# Mutating a helical minibinder against an ESX-1 secretion-associated protein

A tyrosine stands out from one helix of the target, an ESX-1 secretion-associated protein from Mycobacteriaceae. It belongs to a long, largely helical site where leucines, valines and a phenylalanine lie among polar side chains. The starting binder, 80 residues long, meets this site mainly with its first and fourth helices.

Target sequence: MIIKLTTGDMRNIASTGHSQADDFSNVYNQVANLADDLAMSGMQGMAGPALSAKAAELRQQVHQHSETAKEKFLAVSGFADRTDEAEHERQSRIFSIQSL

Starting binder: SLRLLKALLKAVRELKASGDRDRDPAEVADRLGREYGTPEERRVVREAVRLARRENPGATPAETLLMAAVALAEWLLSQQ

Computed backbone of the complex, before any changes:
């Protein structure tokens, strides 16, 4: 069975996607924060500078991924808005013709 | 999914808090991978533990698992 997406469905997808992107960033930043904490607290025998370098790389990668995801989900909600606007315009035209 | 990554972070915190230096990080990673990970995630974590022990032979179990968590996080990002 093929299920057709409504603009309401699209907005729910976008809202869920924003929440998932935030959860995603939070978990990855927690990994990076813990790596920095262990490197800075002097857990002996560790390559602390190596862990700090990895944490910086991870934060940068997470930032790029988060910005890309937000752009994609913003585009989805924008498409839903334009679709609703087009439908309102169509209904308004039909109503105007019927009144004549 | 982030289930395995979250499980690894929890294990790192617990090992750090307990100070347990005798726990086998490979065994911990394998157990968590079976419970929470996909087959691909399990392979990534297993290889990360192996490499971490080779490159950092003095690392504690917590440090070793953290290096595996970082590797899993990087791999997951590359799959997005």
């Amino acid at each position: 069975m093929i299920i057709k997406l409504t603009t309401g469905d699209m907005r729910n997808i976008a809202s869920t996607g924003h929440s998932q992107a935030d959860d995603f960033s939070n978990v990855y930043n927690q990994v990076a924060n813990l790596a920095d904490d262990l490197a800075m607290s002097g857990m002996q025998g560790m390559a602390g500078p190596a862990l700090s370098a990895k944490a910086a790389e991870l934060r940068q990668q997470v930032h790029q991924h988060s910005e890309t995801a937000k752009e994609k989900f913003l585009a989805v909600s924008g498409f839903a808005d334009r679709t609703d606007e087009a439908e309102h315009e169509r209904q308004s035209r039909i109503f105007s013709i019927q009144s004549l | 999914s982030l289930r395995l990554l979250k499980a690894l972070l929890k294990a790192v915190r617990e090992l750090k808090a307990s100070g347990d230096r005798d726990r086998d990080p490979a065994e911990v990673a394998d157990r968590l991978g079976r419970e929470y990970g996909t087959p691909e995630e399990r392979r990534v974590v297993r290889e990360a533990v192996r490499l971490a022990r080779r490159e950092n032979p003095g690392a504690t179990p917590a440090e070793t698992l953290l290096m595996a968590a970082v590797a899993l996080a990087e791999w997951l990002l590359s799959q997005q």

Every structure and outcome here comes from computational prediction, not from measurement. Each round mutates the binder and compares the variant with the best design so far.

## Round 1: isoleucine in place of Arg13, tryptophan in place of Ala73

With isoleucine in place of Arg13 and tryptophan in place of Ala73, the variant scores far below the starting design. Arg13, on helix 1, originally hydrogen-bonds to target Gln30, while Ala73, on helix 4, sits against target Tyr28 and Leu58. The variant cannot be placed with confidence. Isoleucine cannot make that hydrogen bond, and tryptophan may overfill the alanine's space, but their effects cannot be separated. Both are dropped.

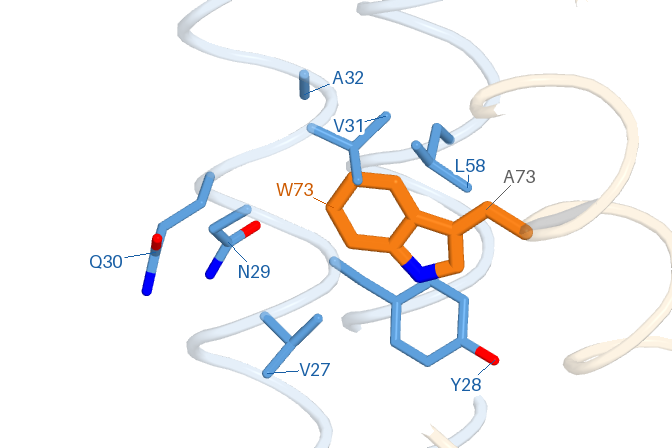
Tryptophan in place of Ala73, overlaid on the earlier pose near Tyr28 and Leu58, with the old side chain gray, the new one orange and target residues blue. The close-ups each come from a single predicted structure, whose polar contacts are dashed; the text follows the consensus of the predictions, so the two can differ.

## Round 2: tryptophan in place of Val70

Tryptophan in place of Val70 comes out behind in the prediction. The valine, on helix 4, rests against target Lys54, whereas the variant has no reliable pose. A large, rigid ring plausibly lacks room here, and valine stays.

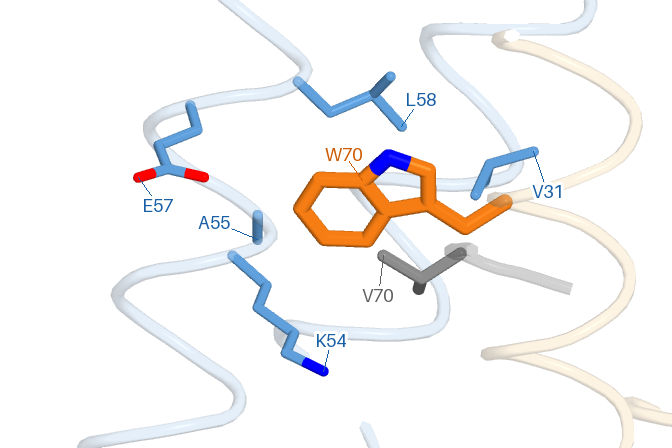
Tryptophan in place of Val70, near target Lys54 and Leu58.

## Round 3: glutamate in place of Arg21

Glutamate in place of Arg21 leaves predicted binding about the same. This loop arginine only grazes target Gln44, and the glutamate finds no consistent partner. Reversing a charge so peripheral appears to matter little, and the mutation is not kept.

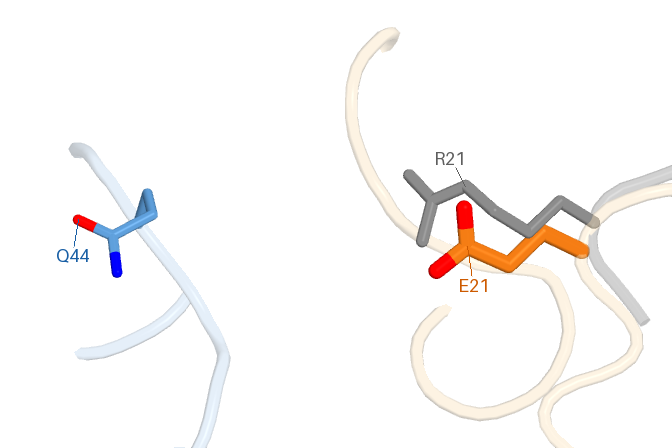
Glutamate in place of Arg21, near target Gln44.

## Round 4: histidine in place of Leu9

Histidine in place of Leu9 scores level with the starting design. On helix 1, the leucine touches target Val31, and the histidine extends this to Gln30 and Leu34. Meanwhile binder Arg13 trades its hydrogen bond to Gln30 for contact with Leu34. The gains and the loss may cancel, and leucine remains.

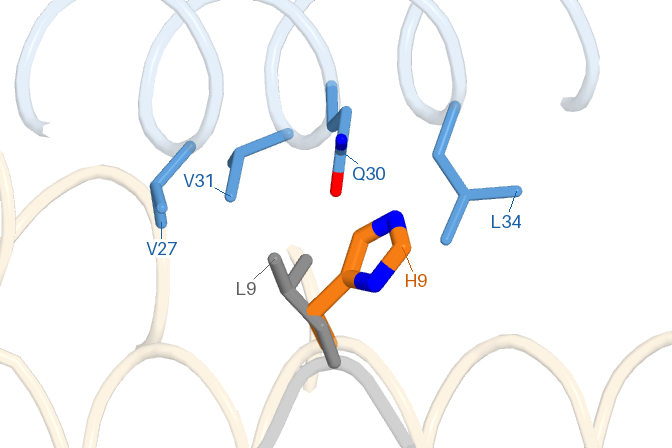
Histidine in place of Leu9, beside target Gln30, Val31 and Leu34.

## Round 5: phenylalanine in place of Lys6

With phenylalanine in place of Lys6, predicted binding is much weaker. The lysine, on helix 1, lies against target Val27, but the variant's position on the target is uncertain. A flexible chain that offers nonpolar contact while leaving its charged tip in water may fit better than a stiff ring. Lysine is retained.

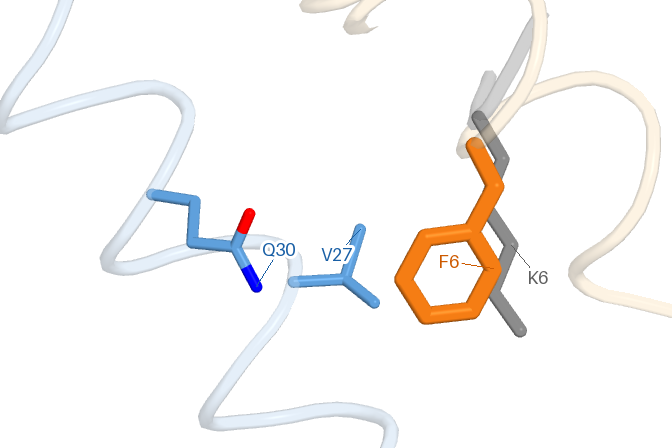
Phenylalanine in place of Lys6, near target Val27 and Gln30.

## Round 6: asparagine in place of Leu2

Asparagine in place of Leu2 makes no appreciable difference to the prediction. At the binder's N-terminus, the leucine covers target Phe24, Val27 and Tyr28. Asparagine instead hydrogen-bonds to Tyr28, which binder Leu76 now touches too. These contacts may compensate for the lost packing, but the mutation is not adopted.

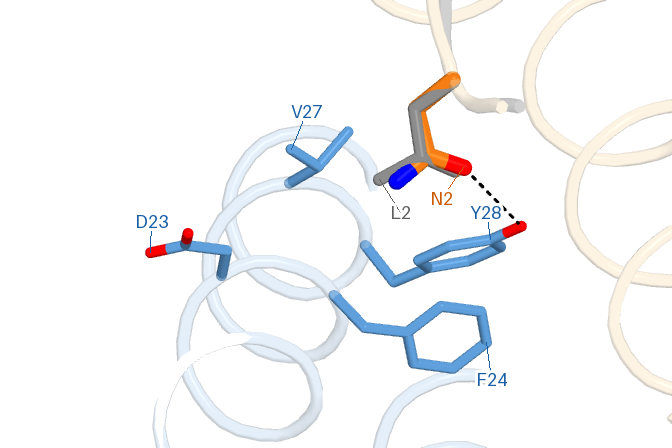
Asparagine in place of Leu2, beside target Phe24, Val27 and Tyr28.

## Round 7: serine in place of Glu63, arginine in place of Met67

Serine in place of Glu63, together with arginine in place of Met67, comes out ahead in the prediction. Both lie on helix 4. Position 63 shifts from target Met43 to Gln44, and position 67 from target Met46 to Leu51, a leucine that arginine's long aliphatic stem is suited to meet.

Elsewhere, binder Arg13, Glu74 and Leu76 gain contact with target Leu34, Leu58 and Phe24, respectively. Binder Leu5 and Leu77 lose target Tyr28, and binder Ala73 loses Leu58. The binder seems to settle differently, and neither mutation can take sole credit. Both are carried forward.

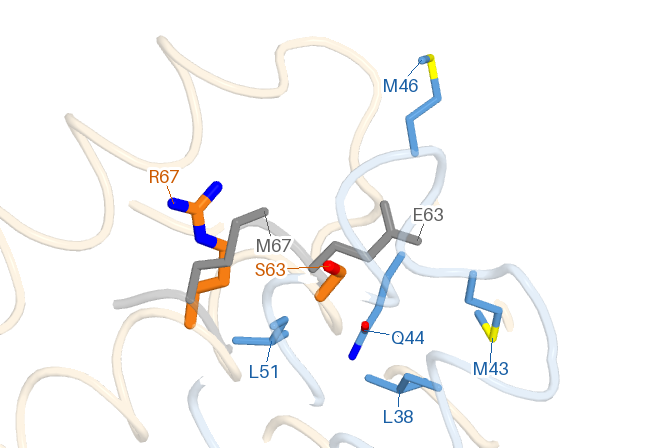
Serine in place of Glu63 and arginine in place of Met67, near target Met43, Gln44, Met46 and Leu51.

## Round 8: methionine in place of Leu9

Methionine in place of Leu9 falls far behind the best design so far in the prediction. The leucine by now touches target Gln30, Val31 and Leu34, and its replacement leaves no dependable pose. Since histidine was tolerated earlier, shape may matter more than hydrophobicity: leucine and histidine both branch at the gamma carbon, while methionine is linear. Leucine stays.

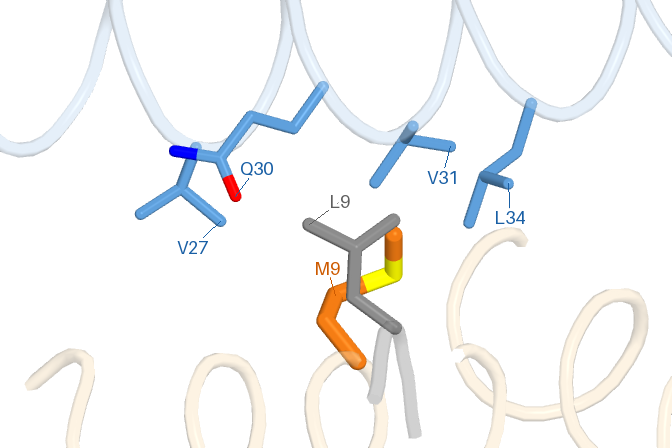
Methionine in place of Leu9, beside target Gln30, Val31 and Leu34.

## Round 9: glutamate in place of Ser63, valine in place of Thr64

Predicted binding is weaker with glutamate in place of Ser63 and valine in place of Thr64. The restored glutamate meets target Met46, where serine met Gln44. Position 64 makes no lasting target contact with either side chain.

Binder Asn56 and Ala59 also reach Met46, and binder Leu5 regains Tyr28. Farther along helix 4, however, Glu74, Leu76 and Leu77 lose target Leu58, Phe24 and Gln61, respectively. Loop contacts may come at the expense of helix packing, though either mutation could be responsible. Neither is kept.

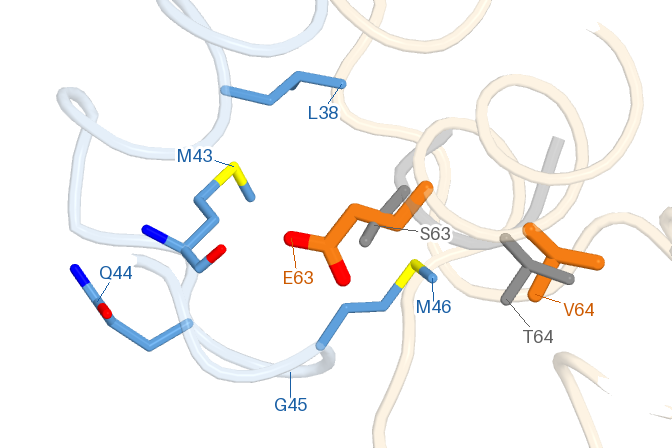
Glutamate in place of Ser63 and valine in place of Thr64, near target Gln44 and Met46.

## Round 10: phenylalanine in place of Leu2, valine in place of Leu66

Phenylalanine in place of Leu2 and valine in place of Leu66 together score on a par with the best design so far. Position 2 keeps target Phe24 but loses Asp23. On helix 4, the shorter valine retains target Leu34 and Leu38 without reaching Ala35 or Leu51.

Binder Leu5 gains target Tyr28 and Val31, and Ser63 moves from Gln44 to Leu38, while binder Arg13 and Lys16 lose Leu34 and Leu38, respectively. Packing appears to be redistributed without net benefit, and both leucines remain.

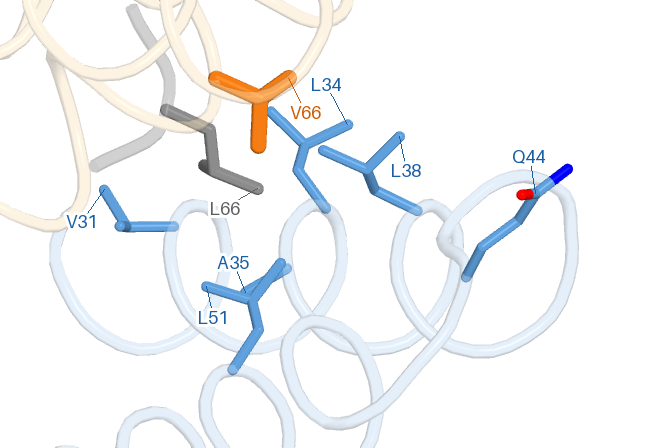
Valine in place of Leu66, near target Leu34, Ala35, Leu38 and Leu51.

## Round 11: methionine in place of Leu77

The variant with methionine in place of Leu77 scores far below the best design so far. Near the end of helix 4, the leucine contacts target Phe24, Gln61, Val62 and His65. With methionine, no trustworthy pose emerges. The contacts do not explain so large a loss from so conservative a mutation, which is discarded.

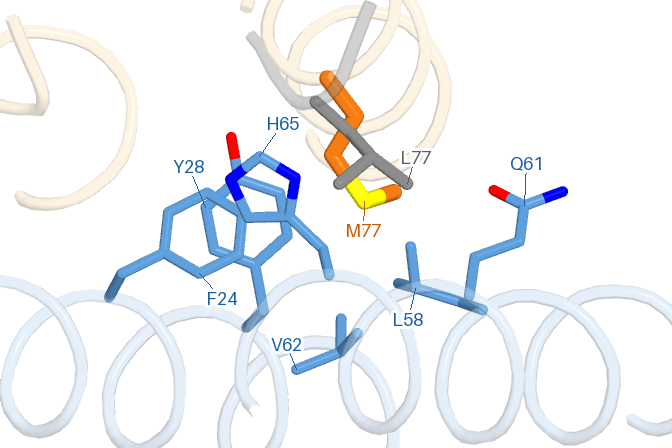
Methionine in place of Leu77, near target Phe24, Gln61, Val62 and His65.

## Round 12: methionine in place of Leu66

With methionine in place of Leu66, predicted binding is stronger. Methionine keeps the leucine's contacts with target Leu34, Ala35, Leu38 and Leu51, and adds Val31. Its longer, flexible chain probably fills this broad hydrophobic patch more completely.

Binder Leu5 also gains target Tyr28 and Val31, and binder Ala73 forms a backbone hydrogen bond with Tyr28. Binder Leu2, Ser63 and Leu76 give up target Asp23, Gln44 and Phe24, respectively. Met66 joins the best design so far.

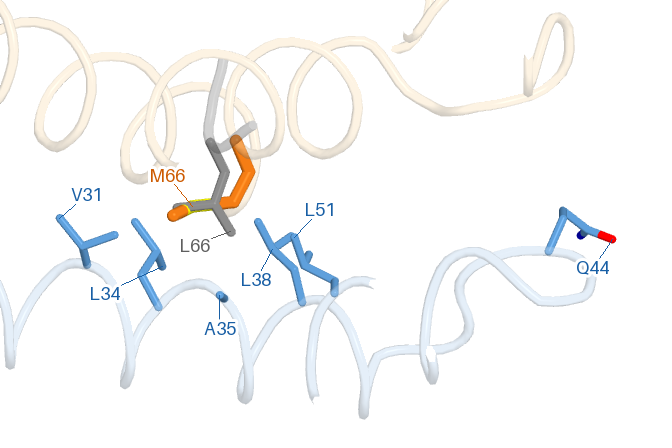
Methionine in place of Leu66, among target Val31, Leu34, Ala35, Leu38 and Leu51.

## Round 13: methionine in place of Leu5

Methionine in place of Leu5 comes out far behind in the prediction. The leucine, on helix 1, spans target Val27, Tyr28 and Val31, but methionine misses Val27, as does binder Lys6. Although binder Arg67 picks up Leu51, helix 4 loses the hydrogen bond from Ala73 to target Tyr28 and the salt bridge from Glu74 to target Lys54. The branched leucine may help seat both helices, and it is retained.

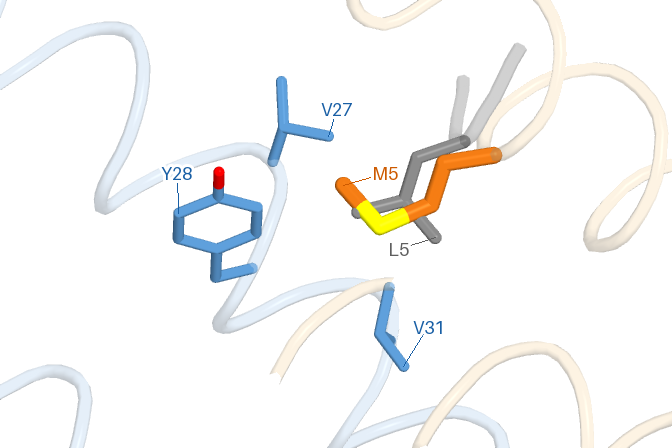
Methionine in place of Leu5, beside target Val27, Tyr28 and Val31.

## Round 14: arginine in place of Gln80

The prediction is essentially unchanged by arginine in place of Gln80. Both side chains touch target Phe24 and His65. Arginine adds a hydrogen bond to His65, and binder Glu74 gains packing against target Lys54. A bond at the probably mobile C-terminus may be worth little, and glutamine stays.

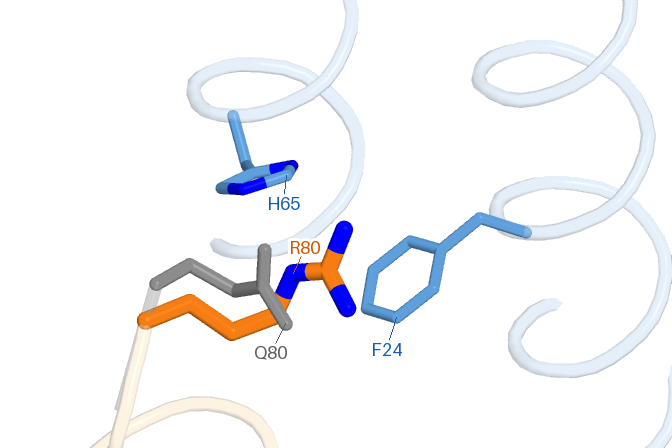
Arginine in place of Gln80, beside target Phe24 and His65.

## Round 15: lysine in place of Leu77

Lysine in place of Leu77 scores above the best design so far. The leucine at this stage touches target Phe24, Tyr28, Gln61 and His65. Lysine lies along Leu58, Gln61 and Val62 and makes a backbone hydrogen bond with Tyr28. Binder Glu74 gains packing on target Lys54 and is no longer close to the like-charged target Glu57. Binder Leu2 regains Asp23, while Ala73 loses Leu58.

Because methionine fared poorly here, a long, flexible chain alone seems insufficient, and lysine's charged tip may suit these partly polar surroundings. Lys77 is carried forward.

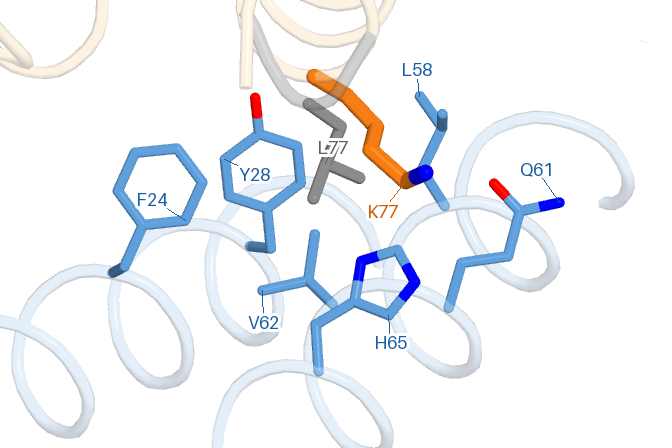
Lysine in place of Leu77, near target Tyr28, Leu58, Gln61 and Val62.

## Round 16: phenylalanine in place of Glu74, valine in place of Lys77

Phenylalanine in place of Glu74, combined with valine in place of Lys77, makes predicted binding much weaker. Glu74 forms a salt bridge with target Lys54 and touches Leu58, while Lys77 engages target Tyr28, Leu58, Gln61 and Val62. The variant's placement is unreliable. Phenylalanine cannot form the salt bridge and valine lacks lysine's reach, so either could contribute. Both are rejected.

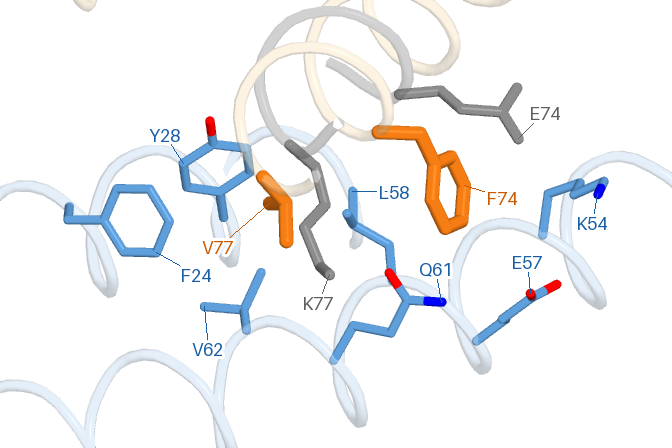
Phenylalanine in place of Glu74 and valine in place of Lys77, near target Tyr28, Lys54, Leu58 and Gln61.

## Round 17: serine in place of Leu2, alanine in place of Val12

Serine in place of Leu2 with alanine in place of Val12 scores below the best design so far. Leu2 contacts target Asp23, Phe24 and Val27, whereas serine holds none of them. On helix 1, Val12 rests on target Leu34, which alanine scarcely reaches. Unlike the earlier asparagine, serine offers no substitute hydrogen bond, but the loss may stem from either truncation. Neither is adopted.

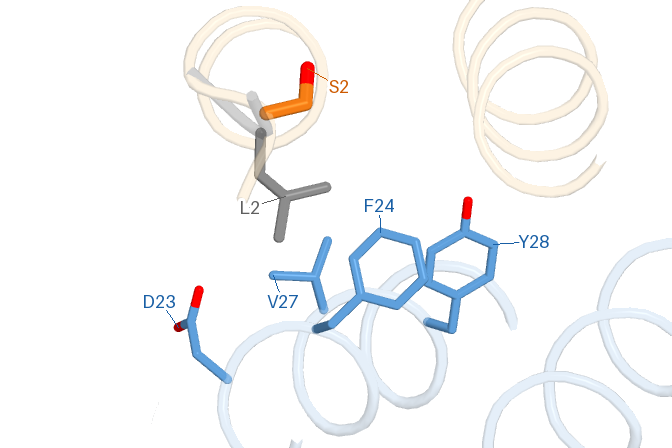
Serine in place of Leu2, near target Asp23, Phe24 and Val27.

## Round 18: lysine in place of Arg13

With lysine in place of Arg13, predicted binding holds steady. Both residues hydrogen-bond to target Gln30 and lie against Leu34, suggesting that either long chain with a donor at its tip will serve. Arginine remains.

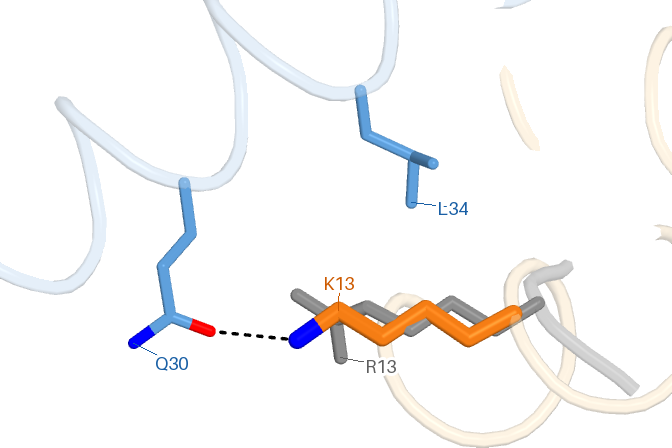
Lysine in place of Arg13, beside target Gln30 and Leu34.

## The final design

The best design overall comes from round 15 and carries Ser63, Met66, Arg67 and Lys77, all on helix 4. It scores far above the start, and its interface is predicted with confidence.

Final binder: SLRLLKALLKAVRELKASGDRDRDPAEVADRLGREYGTPEERRVVREAVRLARRENPGATPASTLMRAAVALAEWLKSQQ

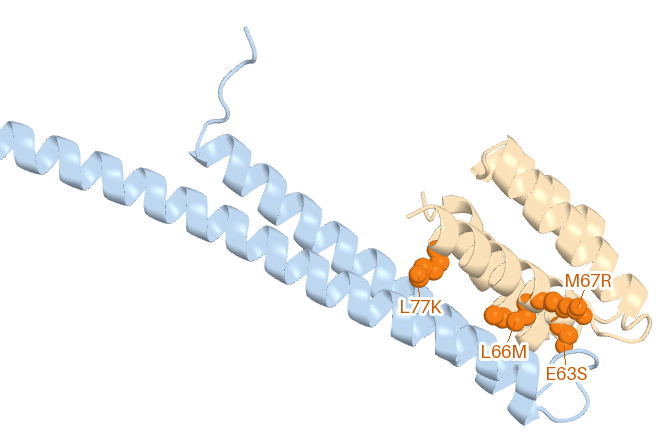
The final complex, with the target pale blue, the binder pale orange and side chains that differ from the start as orange spheres.

## What the predictions favor against this target

The predictions favor well-fitted aliphatic side chains over the target's Val27, Tyr28, Val31, Leu34 and Leu38. On binder helix 1, these are leucines at 5 and 9, with Val12 alongside, although histidine is tolerated at 9. On helix 4, methionine suits position 66, reaching from target Val31 to Leu51, and the compact Val70 and Ala73 sit against target Lys54 and Tyr28.

Around this core, the favored residues combine a nonpolar stem with a charged tip. Binder Lys6 covers target Val27 and pairs with Asp23, arginine or lysine at 13 bonds to target Gln30, and Glu74 pairs with target Lys54. Lysine is preferred at 77, along target Leu58, Gln61 and Val62. Ser63 and Arg67 are supported only as a pair, while positions 21 and 80 seem indifferent to the mutations tried.

The predictions argue against methionine at 5, 9 or 77, and against large aromatics at 6 and 70. Aromatics at 73 and 74 are also suspect, though each was tried only alongside another mutation, and shrinking positions 2 and 12 together is unfavorable.